The target was small ubiquitin-related modifier (SUMO), with the sequence: MSNQFFPASEASSSSKDLGGKKEGKYIKLKVVGQDNSEVHFKLKTTTHLKKLKELYCQRLGVTTNTLRFLFDGQRIADNHTPKELDMEEDDVIQVYEEQVEDHARI

The starting design was a 76-residue minibinder: SMTPREVLEALLKIFRTLHSFLFVQLEIYREKLGRLRAAGASDEAVARQELKIRRTKAFIEFTTAQVADLERKLAQ

Modelled complex:
């Protein structure tokens, strides 16, 4: 389970720089669950966060529609990217169950 | 369907959970600020990290107030 099953870290070294222009540098994000567990993901800042959501939910054995992902107090949409949300190295994403919020309606 | 009291109880659980998360986040961000200062990071990088810490503290205050308000409503 450890670092051998996270191919994004292996793929990061094969990225090409074209003409000195860098697009989508890699950052590490920390996802904190309701049990205060931390799971770390390394991804390009241009990657849709849907991928992070899918990988996290796959690890837990649940579908992506059962969990809400928050950054800086705001819900992360599938098409958001770390760049759009101004995420940086070691930023925290919080995760909790979606269905409680759907019933509670604020 | 949920009764009004059950809605308040669900909200209270959510805000208590978020409140707990925010202290973990604050610790992580404070540790990074320490690393930036020790490495002699730029004033801009330090200021960005300080802003994240201030925002986290503000959200802690907000969730604290929400928990208190919900506890008061449930005590009626």

All structures and all effects of sequence changes were predicted by a model rather than measured.

In the first round, with E to R at position 27 and R to K at position 55 of the binder, predicted binding improved. On helix 1, R27 formed a salt bridge with target E38, which the former glutamate could not supply. On helix 2, K55 lost the arginine's bridge to target D72. The gain may have outweighed the loss, and both changes entered the working design.

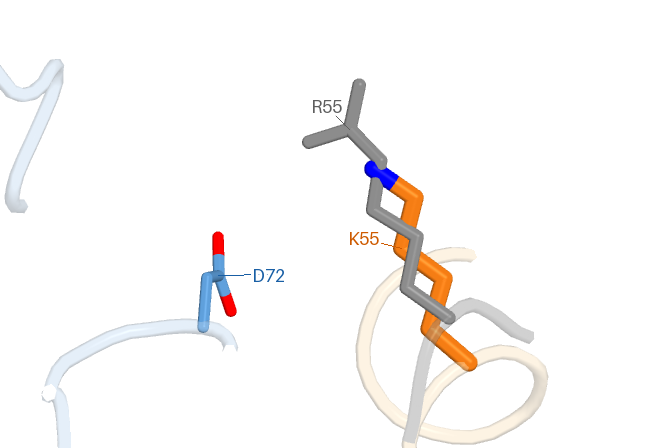
R to K at position 55 near target D72, with the old side chain gray, the new one orange and target residues blue. Here and below, any dashes link polar atoms that lie close in one sampled model; the text follows the consensus of the predictions, so the two can differ.

The second round introduced Q to V at position 25 and Y to E at position 29; the binder was predicted to bind far less readily. Both original residues had packed against target V92, with Q25 hydrogen bonding to target Q94 and Y29 to the V92 backbone. The variant could not be placed reliably, but a glutamate beside target D91 would plausibly be repelled.

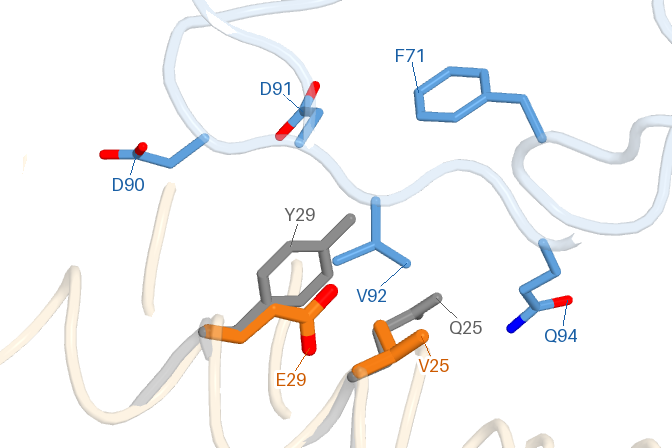
Q to V at position 25 and Y to E at position 29, overlaid on the earlier pose, with target D91, V92 and Q94.

The binder was next changed by F to Y at position 21 and K to Y at position 52. Severe impairment of predicted binding followed, and the pose was uncertain. F21 had nestled among target V32 to Q34 and Q94 to Y96, where an added hydroxyl may not fit. Y52 also lacked the charge that had paired K52 with target E88 and D91.

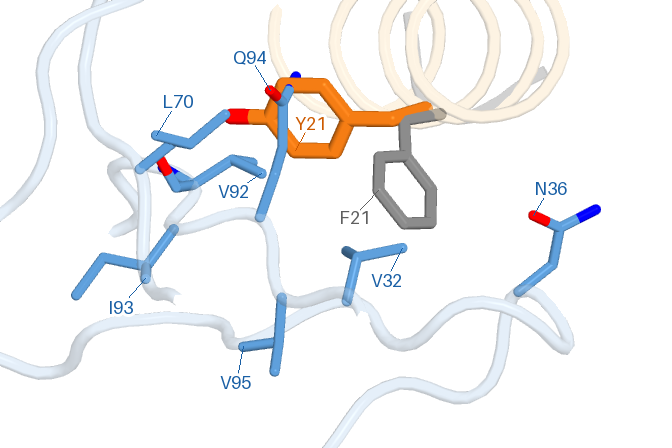
F to Y at position 21, overlaid on the earlier pose, with target V32, Q94 and V95.

The fourth round, I to W at position 14 with F to D at position 15, gave a binder predicted to be worse. I14 had only grazed target R105, whereas W14 lay against target Y96, V100, E101 and R105. Position 15 made no lasting contact in either form, so the contacts did not explain the decline.

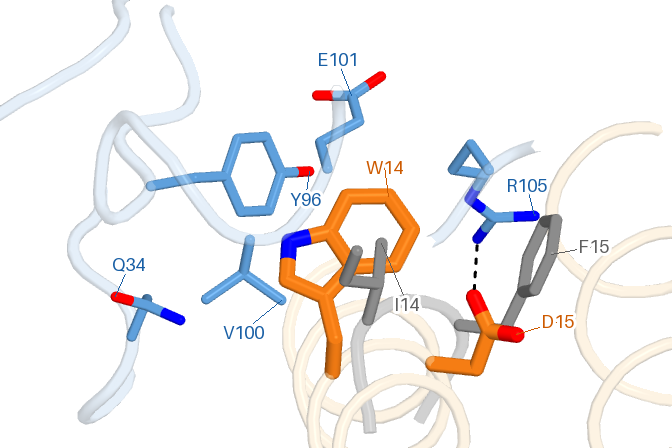
I to W at position 14 and F to D at position 15, with target Y96, V100, E101 and R105.

F to W at position 15 with S to D at position 20 was of interest because it impaired modelled binding. Position 15 remained unengaged, but D20 lost the serine's hydrogen bond to target N36. Binder V24 and I28 also drew away from target N36 and E38, respectively, suggesting that aspartate unsettled this edge of the site.

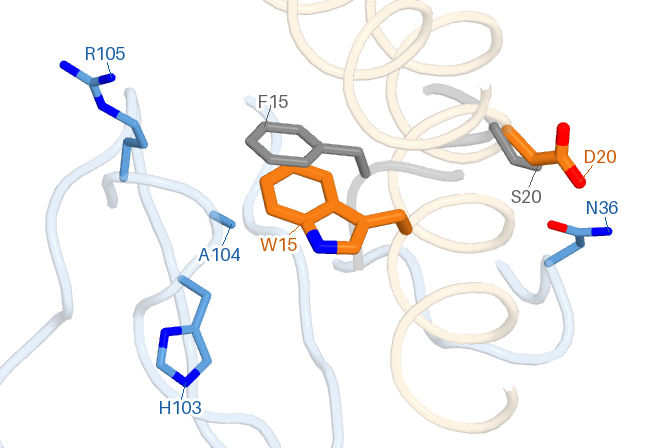
F to W at position 15 and S to D at position 20, with target N36 and H103 to R105.

According to the model, R to F at position 27 with K to Q at position 52 greatly decreased binding. No dependable pose emerged. The pair removed positive charges that had met target E38, E88 and D91, consistent with this acidic surface needing basic partners.

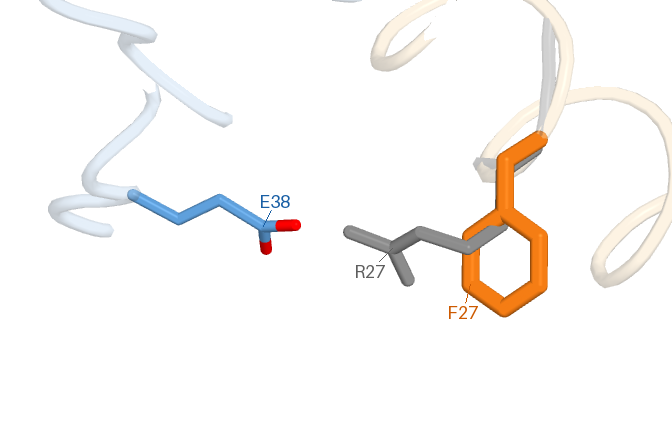
R to F at position 27, overlaid on the earlier pose, with target E38.

With T to L at position 17 and I to D at position 28, predicted binding weakened sharply, and the binder's placement became unclear. T17 had only brushed target Q34, but I28 had rested on target K30, E38 and V92. Burying a carboxylate there was probably costly, although L17 may have contributed.

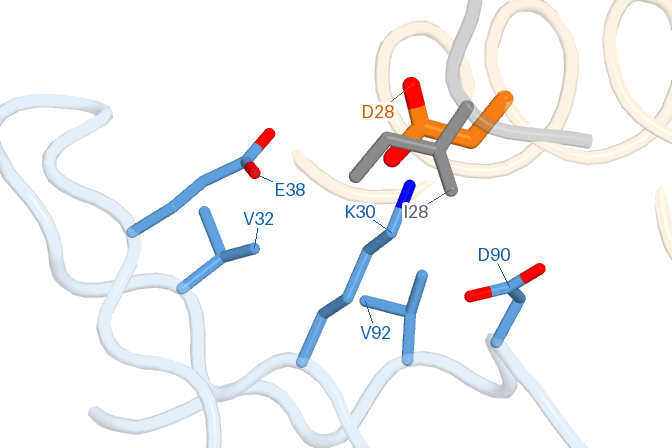
I to D at position 28, with target K30, E38 and V92.

The eighth round introduced A to L at position 10 and T to I at position 17; the binder was predicted to bind more readily. L10 reached target Q99, which alanine had not, and I17 settled against target Q34 and Y96. The larger nonpolar side chains presumably extended the packing of helix 1, although binder K32 lost its bridge to target E88. Both changes were kept.

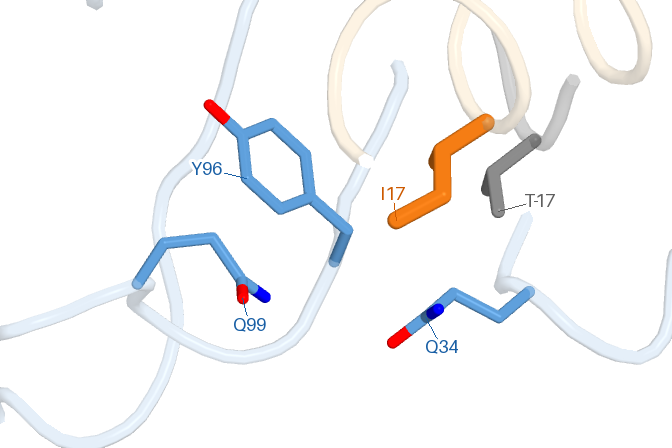
T to I at position 17, with target Q34, Y96 and Q99.

The binder was then changed by F to N at position 21 and L to S at position 22. A large enhancement of predicted binding followed. Where the ring had offered only packing, N21 hydrogen bonded to target N36 and the backbone of target V32 and G33. S22 bonded to target Q94, which leucine had scarcely reached, and binder K32 and K55 regained salt bridges. Smaller, polar residues apparently fitted this patch better, and both joined the working design.

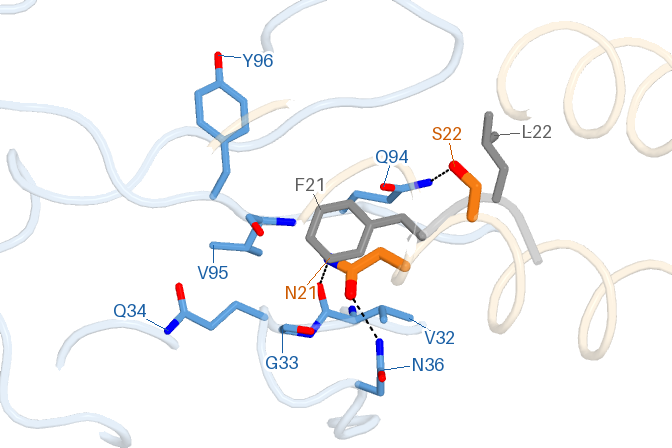
F to N at position 21 and L to S at position 22, with target V32, G33, N36 and Q94.

The tenth round, I to F at position 14 with Q to I at position 25, gave a binder expected to be worse. F14 kept contact with target Y96 and added V100 and A104. I25 still packed but could not hydrogen bond to target Q94, and binder N21 lost its bond to target V32. These polar losses may have outweighed the added packing.

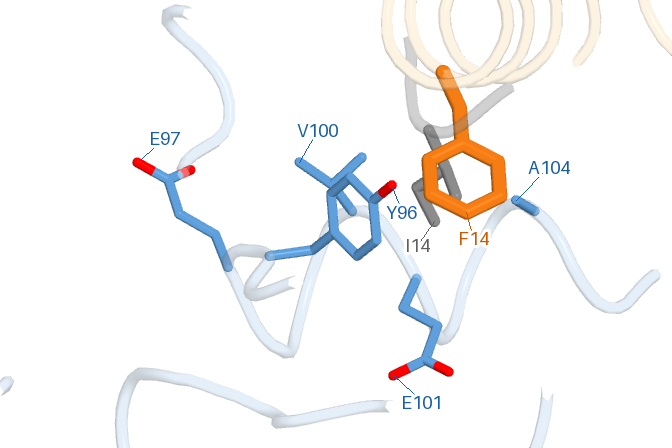
I to F at position 14, with target Y96, V100 and A104.

I to Y at position 14 with K to E at position 55 merited attention because it strongly impaired predicted binding. The binder adopted another pose, with Y14 on target A104 instead of Y96. The salt bridge to target D72 disappeared, and E55 may have been repelled by that aspartate.

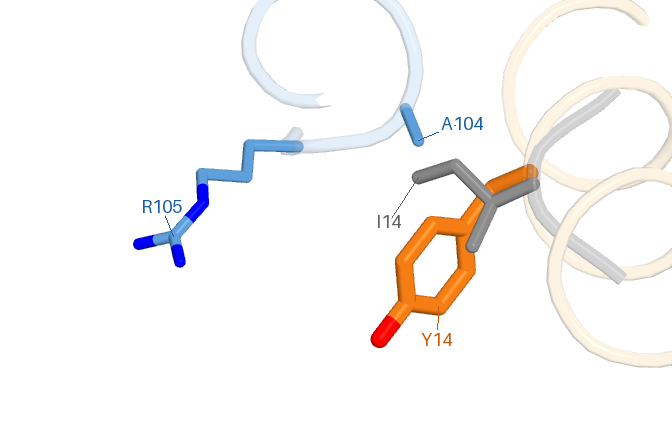
I to Y at position 14, with the old binder overlaid on the new pose beside target A104 and R105.

According to the model, L to V at position 11 with L to N at position 18 decreased binding steeply. Position 11 had no stable contact before or after. L18 had covered target L70 and Y96, whereas N18 hardly reached Y96. Binder N21 and S22 also lost hydrogen bonds, suggesting that the leucine's nonpolar packing supported them.

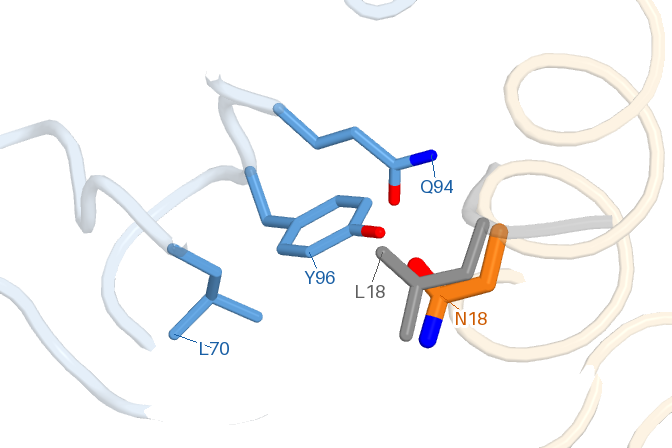
L to N at position 18, with target L70, Q94 and Y96.

With L to V at position 18 and N to F at position 21, computed binding weakened greatly. The shorter V18 only skimmed target L70 and Y96. F21 recovered its earlier packing at the expense of the asparagine's hydrogen bonds, and binder S22 lost its bond to target Q94. Either change could have been responsible.

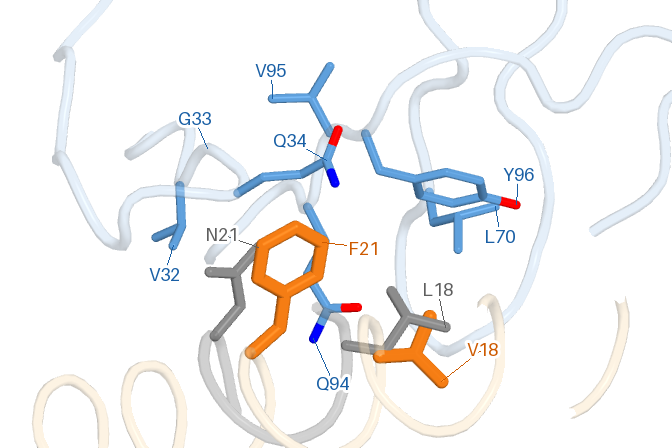
L to V at position 18 and N to F at position 21, with target V32, G33, L70, Q94 and Y96.

The fourteenth round introduced L to F at position 11 and Y to D at position 29; the binder was predicted to bind much less readily and had no reliable pose. L11 had lacked a stable contact, whereas Y29 had lain on target D91 and V92. As in the second round, an acid replacing this ring near target carboxylates was a plausible cause.

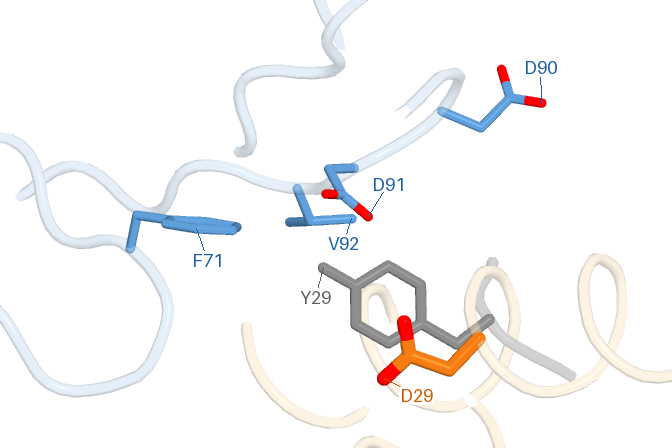
Y to D at position 29, with target F71, D90, D91 and V92.

The binder was next changed by R to K at position 48 and I to V at position 53, both on helix 2. Little net effect on predicted binding followed. K48 preserved the bridge to target E88 and added one to D86, while binder K32 lost its own to E88, perhaps an even exchange. Position 53 stayed out of contact, and neither change was kept.

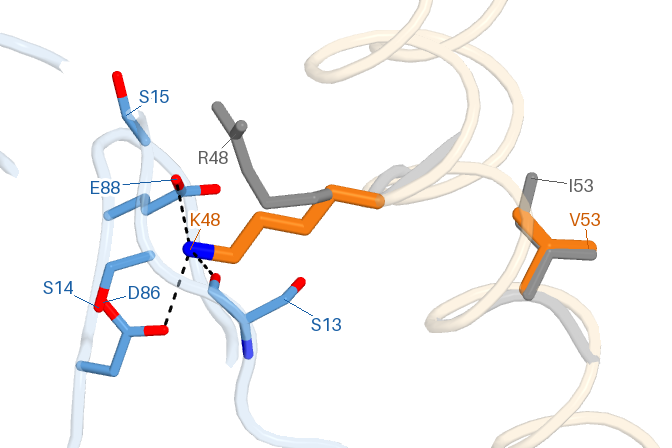
R to K at position 48 and I to V at position 53, with the old binder overlaid on the new pose beside target D86 and E88.

The sixteenth round, L to M at position 11 with R to K at position 48, was predicted to be about neutral and was not retained. M11, like leucine, found no steady partner. K48 again paired with target D86 and E88, suggesting that either basic residue served.

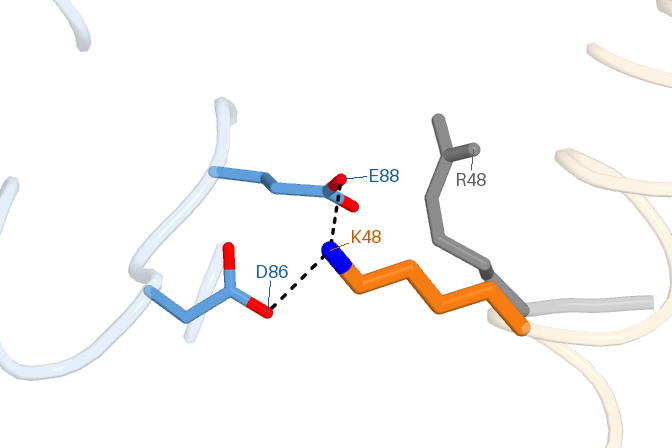
R to K at position 48, with target D86 and E88.

I to H at position 17 with R to H at position 48 was notable because it severely impaired modelled binding. Beyond the isoleucine's contact with target Q34, H17 reached V32 and G33 and bonded to the V95 backbone, but the pose shifted and binder S20 and N21 lost hydrogen bonds. The largely uncharged H48 traded the bridge to target E88 for a hydrogen bond to D86. Both disturbances may have mattered.

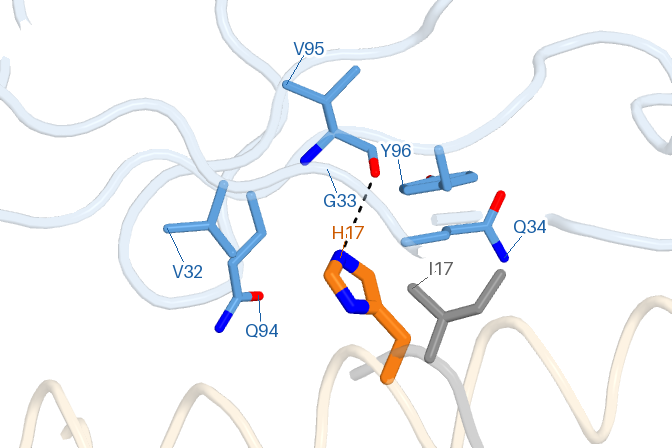
I to H at position 17, with target V32, G33, Q34 and V95.

According to the model, L to A at position 10 with L to I at position 18 left binding essentially unaffected. A10 met target Q99, which L10 by now only grazed, and I18 maintained the packing on target L70 and Y96 while adding I106. Isoleucine thus seemed an adequate substitute, but the working design stood.

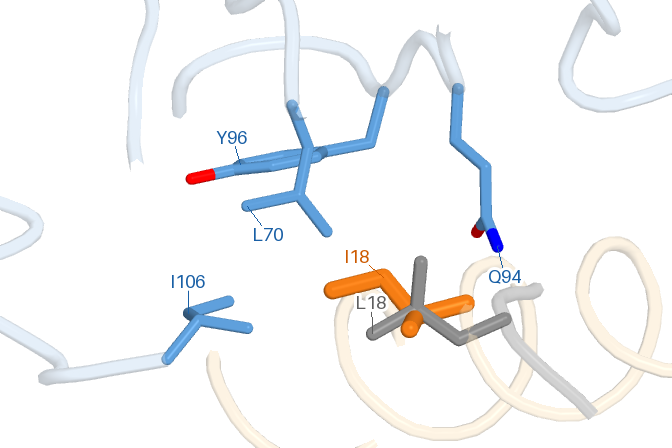
L to I at position 18, with target L70, Y96 and I106.

With L to D at position 11 and N to V at position 21, predicted binding held about steady, and neither change was adopted. Previously unengaged, position 11 formed a salt bridge with target R105. V21 still lay against target V32 and Q94 but lacked the asparagine's hydrogen bonds. Either the new bridge compensated, or compact size mattered more than polarity at position 21.

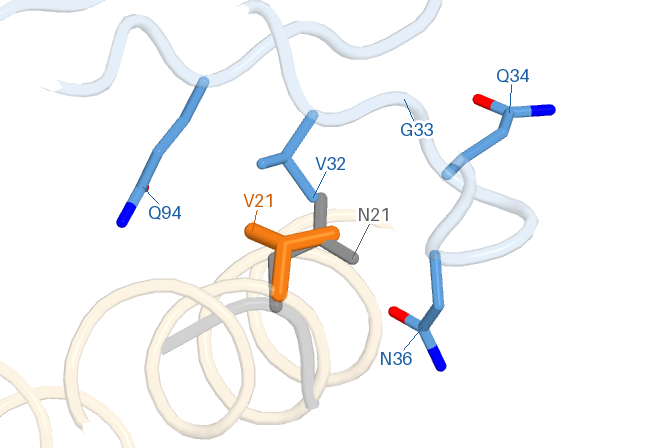
N to V at position 21, with the old binder overlaid on the new pose beside target V32, N36 and Q94.

The best design came from the ninth round and was predicted to bind far better than the start. It carried the new residues L10, I17, N21, S22, R27 and K55: SMTPREVLELLLKIFRILHSNSFVQLRIYREKLGRLRAAGASDEAVARQELKIRKTKAFIEFTTAQVADLERKLAQ

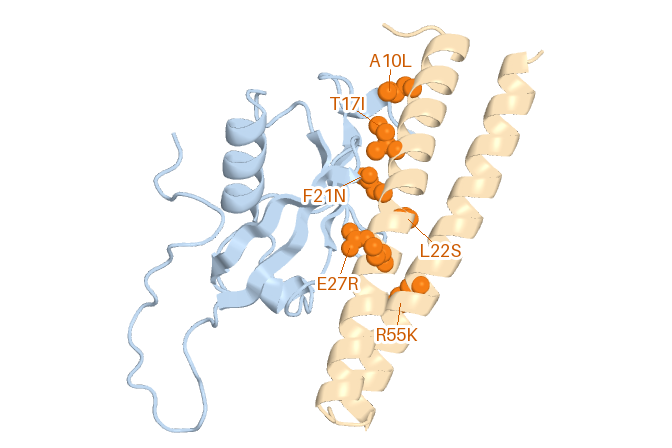
The final complex, with the target pale blue, the binder pale orange and side chains that differ from the start as orange spheres.

Because changes came in pairs, preferences at single positions remained inferences. Along binder helix 1, the predictions favored isoleucine at 14 and 17 against target Y96 and Q34, and leucine or isoleucine at 18 over target L70 and Y96. At the center they favored compact residues, namely binder S20, N21 and S22, bonding to target N36, the V32 and G33 backbone, and Q94. Binder Q25, I28 and Y29 covered target V92, with Q25 also bonding to Q94. Basic residues at binder positions 27, 32, 35, 48, 52 and 55 matched target E38, D72, E88, D90 and D91. The predictions disfavored variants with acids at binder positions 20, 28, 29 or 55, aromatic rings at 14 or 21, histidine at 17, a shorter or polar residue at 18, a nonpolar residue at 25, or loss of positive charge at 27, 48 or 52.